# Side-chain replacements in a minibinder against a Fido protein

The target is a Fido protein (protein-threonine AMPylation protein) from Bacteroidota, or possibly one domain of it. The site is a mostly helical, largely hydrophobic surface with some polar side chains and exposed backbone groups.

Target sequence: MHAELLLIHPFREGNGRTARILANLMSRKAGYGSLKFEKIRNNEFEDYILAVQATANNEYNLMEKFITFIFPD

Starting minibinder, 76 residues: DRRLERLKRLFRAAVETGDPEREREFVDPLKEFLRSPSPREFKIILLLIFGVYAEYRGKNPGLASILERILDELEQ

Folding the sequences together gives this model.
């Protein structure tokens, strides 16, 4: 289960991987470093899923926290 | 605010349609926005991008291709 969750991580599958690459290109063009996607582990993956669900209900606080967690220093 | 809301609408339109014209309509103002955003502005645009991506990731089988085209245009 643990390894399978990492393999199906929303930023490692097909369009999820492309979304990660796009976000990193945007960050580079904006003058920031790369986003810290390597910090996303099992617990943070669950936090992302909750943030996505909250976004579907127009609640953006969890997604903002997720983005801040991976934001480059 | 209005700039960021416009970018959200344009991104949503691109991912809903897969239309190259809608994709260019998003990428052109995105390039302008990315020239010098504050950290707060950049976090807000990421929030909007991730929110729309999350909304459509299971609903649009062509989403990866759309994102790849946007990526390619952004690199130009």
């Amino acid at each position: 289960m643990h390894a399978e969750l990492l393999l199906i991580h929303p930023f490692r599958e097909g369009n999820g991987r492309t979304a990660r690459i796009l976000a990193n290109l945007m960050s580079r063009k904006a003058g920031y470093g790369s986003l810290k996607f390597e910090k996303i582990r099992n617990n943070e993956f669950e936090d992302y899923i909750l943030a996505v669900q909250a976004t579907a209900n127009n609640e953006y606080n969890l997604m903002e926290k997720f983005i801040t967690f991976i934001f480059p220093d | 605010d209005r700039r960021l809301e416009r970018l959200k609408r344009l991104f949503r339109a691109a991912v809903e349609t897969g239309d190259p014209e809608r994709e260019r309509e998003f990428v052109d103002p995105l390039k302008e926005f990315l020239r010098s955003p504050s950290p707060r502005e950049f976090k807000i645009i990421l929030l909007l991008i991730f929110g729309v991506y999350a909304e459509y990731r299971g609903k649009n089988p062509g989403l990866a291709s759309i994102l790849e085209r946007i990526l390619d245009e952004l690199e130009q």

Every structure and binding effect described here is a computational prediction, not a measurement.

The binder engages mainly through helices 3 and 4, helped by helix 2 and the loop after it. Each variant is made from, and compared with, the best design so far, called the parent sequence. Target residues are always identified as such; all others are the binder's.

1. With Ile49→Tyr, binding to the target rises sharply in the model. The isoleucine, on helix 3, only grazes target Met26. Tyrosine reaches across target Ala19, Leu22, Ala23 and Met26 and hydrogen-bonds to the backbone of target Ala19. The small alanines probably leave room for a ring, while the backbone gives its hydroxyl a partner. Tyr49 is carried forward.

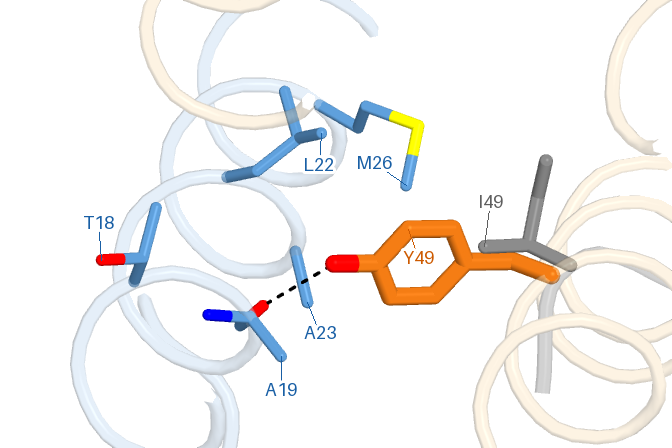
Ile49→Tyr beside target Ala19, Leu22, Ala23 and Met26, with the old side chain gray, the new one orange and target residues blue. These views use one predicted model apiece and draw its polar contacts as dashes; the description keeps to bonds found in a majority of the models.

2. For the Phe42→Gln/Ile45→Val/Glu75→Met variant, predicted affinity falls steeply. In the parent sequence, Phe42 on helix 3 lies against target Met26, Ser27, Ala30, Tyr32 and Phe71, Ile45 brushes target Met26, and Glu75 on helix 4 meets target Leu25. The variant cannot be placed reliably on the target. Losing the aromatic ring is a plausible cause, though the replacements are not separated. None is kept.

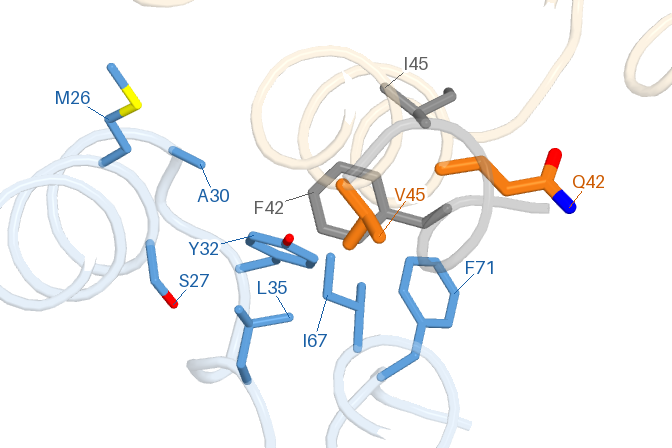
Phe42→Gln/Ile45→Val with target Met26, Ala30, Tyr32 and Phe71.

3. Basically, Leu46→Tyr/Ala54→Met/Leu67→Asn pushes predicted binding far downward. On helix 3, Leu46 normally touches target Leu35, Ile67 and Phe71, and Ala54 touches target Val52; on helix 4, Leu67 covers target Thr18, Ala19 and Leu22. No trustworthy complex emerges, so crowding by the larger side chains and loss of hydrophobic cover at 67 are only guesses. The parent sequence stands.

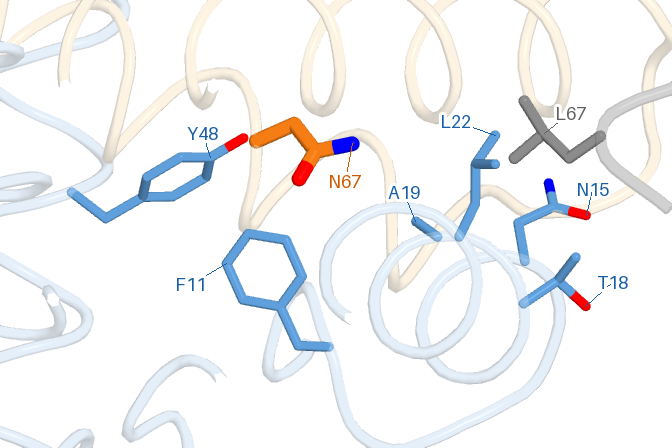
Leu67→Asn, with the variant laid onto the earlier design's pose, near target Thr18, Ala19 and Leu22.

4. The modeled complex suggests that Ile44→Arg tightens binding relative to the parent sequence. Neither side chain holds a persistent target contact from this helix 3 position in this comparison, and Leu74 loses its packing against target Lys29, so the contacts do not explain the gain. A charged residue may simply suit the position better than a hydrophobic one. Arg44 is carried forward.

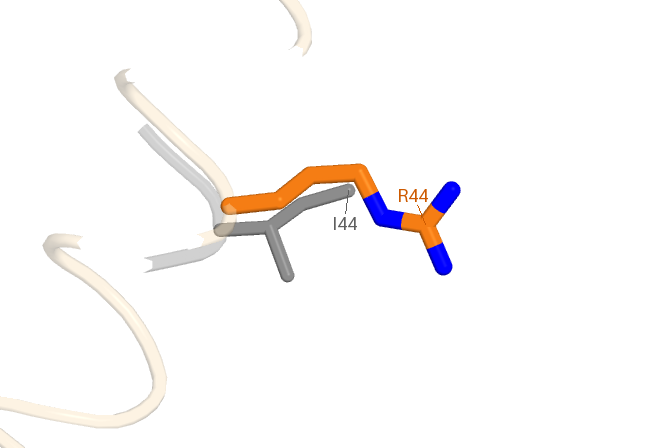
Ile44→Arg, with no target residue close enough to draw.

5. With Leu48→Val, binding holds steady in the model. Although it adjoins Tyr49 on helix 3, neither leucine nor valine consistently reaches the target. Loop residue Arg57 gains a hydrogen bond to the backbone of target Ile8, without evident benefit. Leu48 stays.

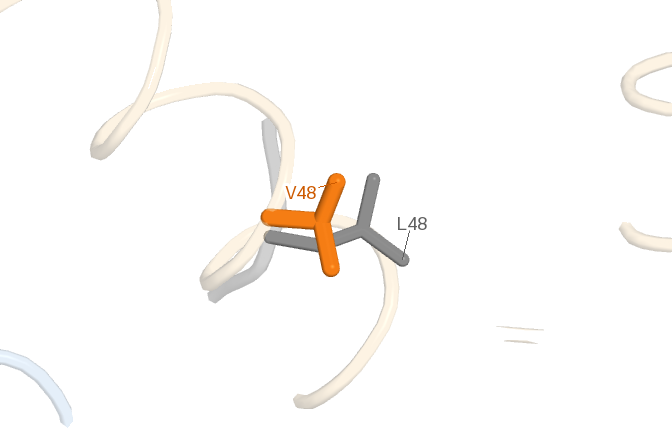
Leu48→Val, with no target residue within drawing range.

6. For the Lys43→Tyr variant, predicted affinity falls. The helix 3 lysine lies along target Ile67 and Phe71 and hydrogen-bonds to target Thr68. Tyrosine keeps those hydrophobic neighbors but bonds to the backbone of target Glu64 instead, while Phe50 exchanges target Met63 for target Leu35. A flexible chain with a polar tip may fit here better than a rigid ring. Lys43 stays.

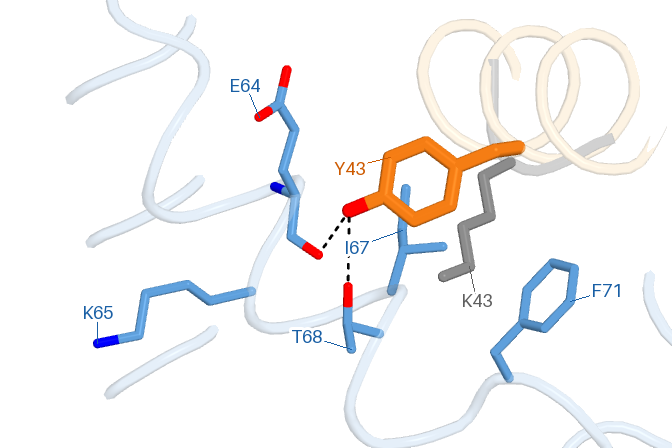
Lys43→Tyr beside target Glu64, Ile67, Thr68 and Phe71.

7. Taken together, Leu47→Ile/Leu67→Asn/Glu68→Met pushes computed binding downward. Ile47 on helix 3 retains leucine's contacts with target Tyr60, Met63, Glu64 and Ile67. On helix 4, Asn67 loses target Ala19 and Met68 loses target Thr18; Tyr49 also gives up its backbone hydrogen bond. This suggests trouble around target Ala19, without singling out one replacement. The variant is dropped.

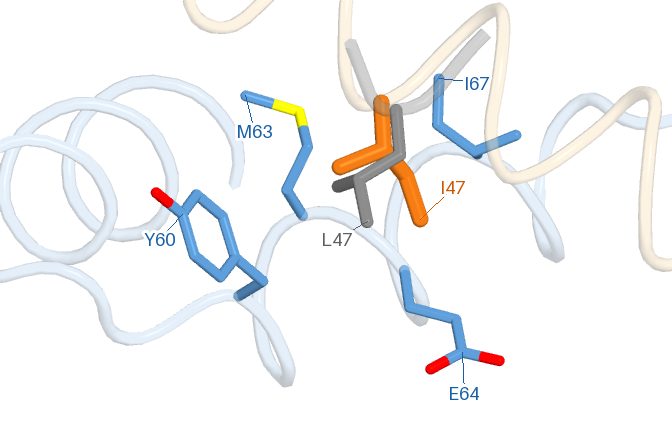
Leu47→Ile against target Tyr60, Met63, Glu64 and Ile67.

8. The modeled complex suggests that Leu74→Pro greatly loosens binding. Leucine, near the end of helix 4, rests on target Leu25 and Met26, and its backbone hydrogen-bonds to target Lys29. Proline keeps none of this, and the binder shifts on the target. Lacking an amide hydrogen, proline probably disturbs the helix as well as removing a hydrophobic contact. Leu74 stays.

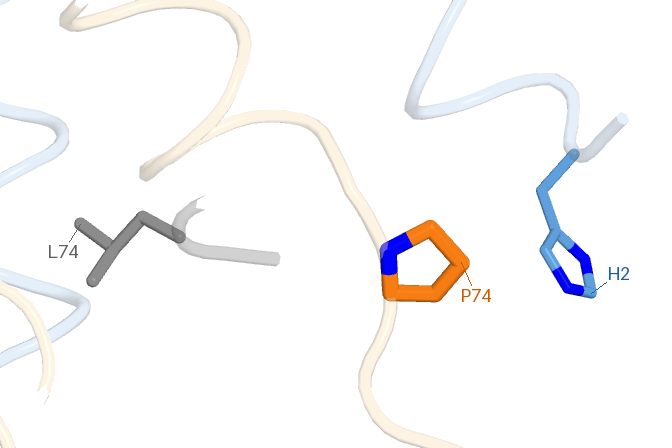
Leu74→Pro, with the old binder laid onto the new pose and target His2 drawn.

9. With Glu21→Ala/Leu47→Ala/Tyr53→Glu, binding rises in the model. Position 21 on helix 2 has no lasting target contact either way, and Ala47 retains only target Met63. On helix 3, Glu53 keeps target Ala19 but loses tyrosine's contacts with target Phe11 and Asn15 and its hydrogen bonds to the backbone of target Pro10 and Gly16. Meanwhile, Lys8 on helix 1 gains hydrogen bonds to target Asn58 and Tyr60. With so much lost, the contacts explain the improvement poorly. All three replacements are carried forward.

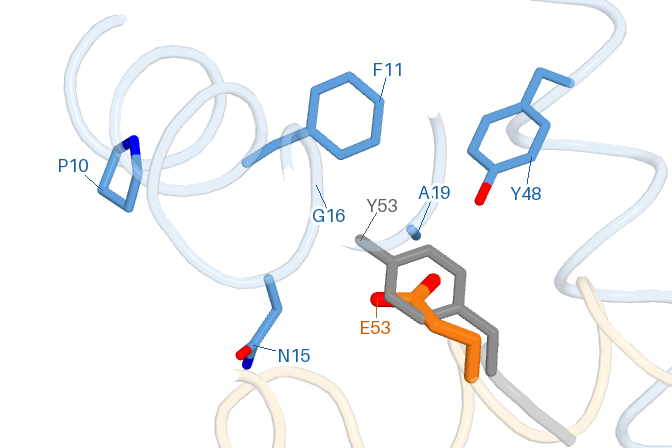
Tyr53→Glu among target Pro10, Phe11, Asn15, Gly16 and Ala19.

10. For the Arg3→Glu variant, predicted affinity stays level. Neither residue engages the target from the start of helix 1, which is presumably why reversing the charge matters so little. Arg3 stays.

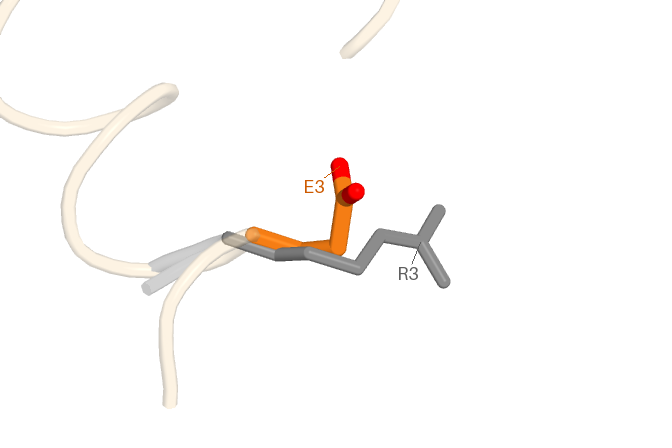
Arg3→Glu, with no target residue near enough to show.

11. Basically, Ser36→Phe moves predicted binding nowhere. This loop residue only skims target Ala30, whether serine or phenylalanine. The added ring apparently finds no surface to bury itself against, and it is not kept.

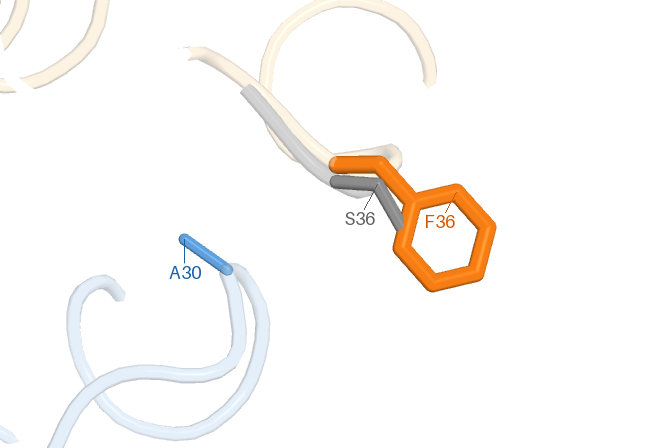
Ser36→Phe near target Ala30.

12. The modeled complex suggests that Phe42→Leu/Glu53→Tyr/Arg57→Val leaves binding essentially unchanged. Leu42 keeps the ring's partners except target Met26, which Leu46 picks up. Tyr53 touches target Ala19 without recovering its earlier hydrogen bonds, and Val57 sheds only glancing contacts. Leucine seems an adequate hydrophobic substitute at 42, although opposing effects could be canceling. The parent sequence stands.

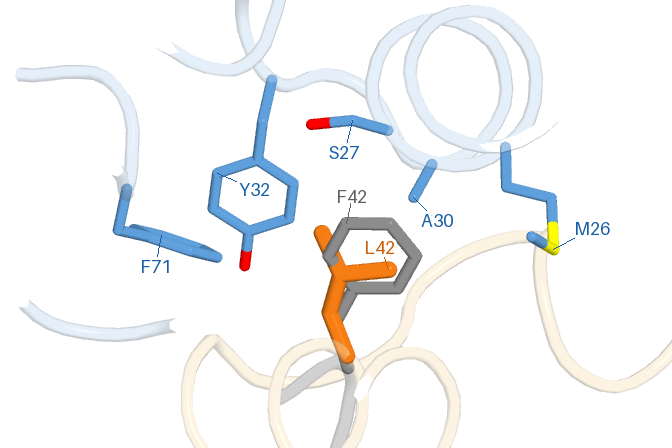
Phe42→Leu with target Met26, Ser27, Ala30, Tyr32 and Phe71.

13. With Lys8→Arg, modeled binding holds steady. Lysine's hydrogen bonds to target Asn58 and Tyr60 give way to marginal contact. Those bonds therefore seem to contribute little, perhaps because water competes for them, and they are a doubtful explanation for variant 9. Lys8 stays.

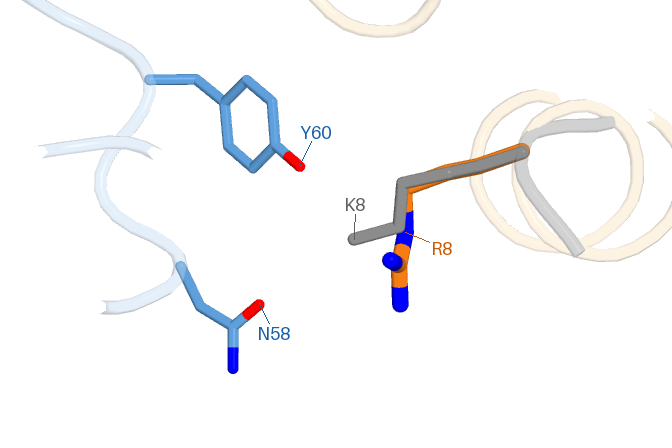
Lys8→Arg beside target Asn58 and Tyr60.

14. For the Leu67→Trp variant, expected affinity falls. Tryptophan meets target Thr18, Ala19 and Leu22 just as leucine does, so the contacts alone give no reason. The bulky, rigid indole may fit awkwardly on a patch shared with Tyr49. Leu67 stays.

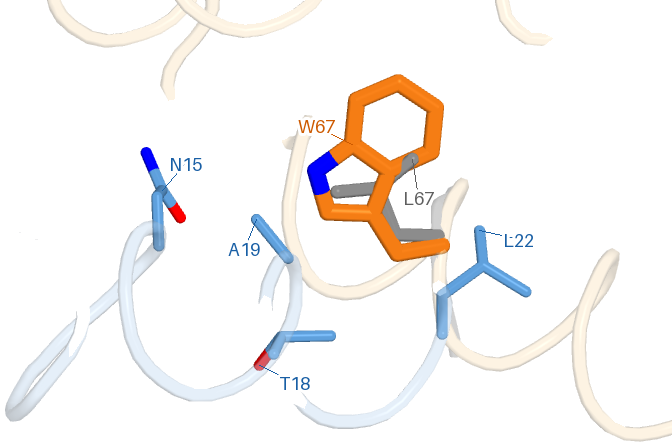
Leu67→Trp against target Asn15, Thr18, Ala19 and Leu22.

15. In effect, Leu67→Met pushes predicted binding neither up nor down. Methionine also covers target Thr18, Ala19 and Leu22. Set beside tryptophan and the asparagine-containing variants, this suggests a preference for a medium-sized hydrophobic side chain. The parent sequence is unchanged.

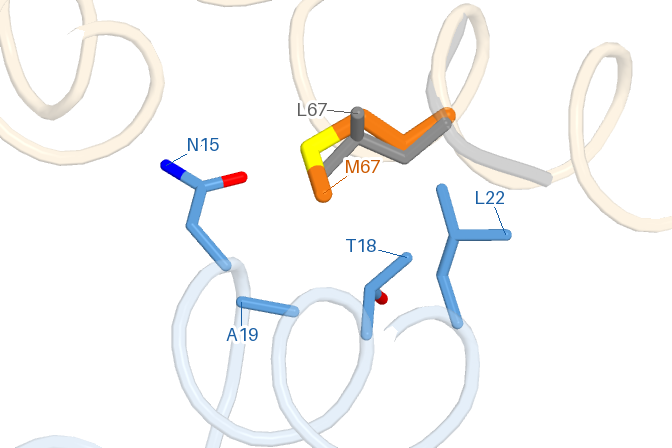
Leu67→Met against target Asn15, Thr18, Ala19 and Leu22.

16. The modeled complex suggests that Phe42→Trp does not appreciably change binding. Tryptophan keeps all of phenylalanine's partners and adds a hydrogen bond to target Ser27. Elsewhere, Ser38 regains a backbone hydrogen bond to target Tyr32, while bonds from Lys8 to target Tyr60 and Lys43 to target Thr68 disappear. This patch seems roomier than the one facing Leu67, but the extra bulk brings no net gain. Phe42 stays.

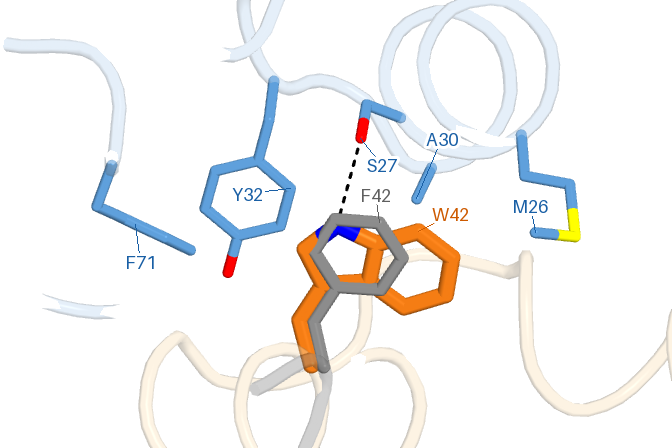
Phe42→Trp with target Met26, Ser27, Ala30, Tyr32 and Phe71.

17. With Ala47→Leu/Tyr49→Met/Arg57→Lys, binding drops sharply in the model. Leu47 regains target Tyr60, Glu64 and Ile67, and Lys57 remains as peripheral as arginine. Met49 still touches target Leu22, Ala23 and Met26, but loses both the packing and the backbone hydrogen bond at target Ala19. Given variant 1, removing the tyrosine is the likeliest cause, though it is not isolated here. None is kept.

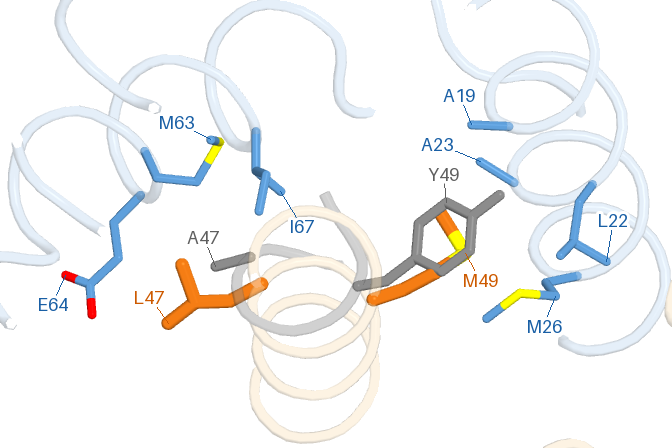
Tyr49→Met/Ala47→Leu with target Ala19, Leu22, Ala23, Met26, Met63, Glu64 and Ile67.

18. For the Ala47→Leu variant, predicted affinity stays level. Leucine extends beyond target Met63 to target Tyr60, Glu64 and Ile67, while Lys8 loses its hydrogen bonds to the target. A broader contact thus need not be a better one. Since either residue serves, the loss in variant 17 probably involves its other replacements, and alanine alone is unlikely to explain variant 9. Ala47 stays.

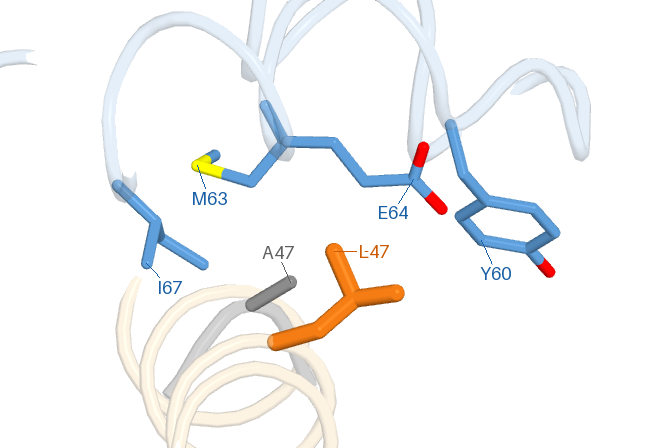
Ala47→Leu against target Tyr60, Met63, Glu64 and Ile67.

The best design overall is variant 9, which carries Glu21→Ala/Ile44→Arg/Leu47→Ala/Ile49→Tyr/Tyr53→Glu and is predicted to bind far better than the starting design. Its interface is modeled with confidence and includes a salt bridge from Arg44 to target Glu64, a possible reason for that replacement's benefit, though one not seen in variant 4.

Final sequence: DRRLERLKRLFRAAVETGDPAREREFVDPLKEFLRSPSPREFKRILALYFGVEAEYRGKNPGLASILERILDELEQ

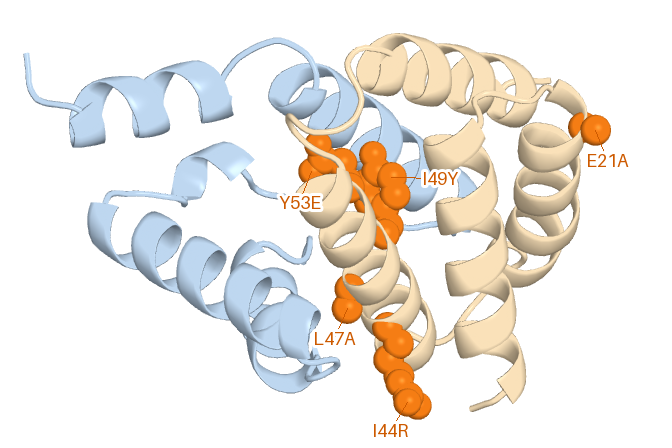
The whole final complex, with the target pale blue, the binder pale orange and side chains that differ from the start as orange spheres.

The predictions favor a hydrophobic face on helices 3 and 4, with polar groups where the target can pair with them. The clearest preference is for tyrosine at 49, covering target Ala19, Leu22, Ala23 and Met26 while bonding to the backbone. Position 42 suits a large hydrophobic residue against target Tyr32 and Phe71: phenylalanine, tryptophan or possibly leucine. Position 67 suits leucine or methionine, and leucine at 74 covers target Leu25 and Met26. Lysine is favored over tyrosine at 43, and arginine over isoleucine at 44. Leu46, Phe50 and Leu71 also line the interface, although none is tested alone.

The predictions argue against proline at 74, tryptophan at 67 and giving up Tyr49. Less certainly, because the evidence comes from combined replacements, they also disfavor polar amides at 42 and 67. They offer little reward for the replacements tried at 3, 8, 36, 47 and 48, so an added contact or hydrogen bond is not by itself a reason to expect tighter binding.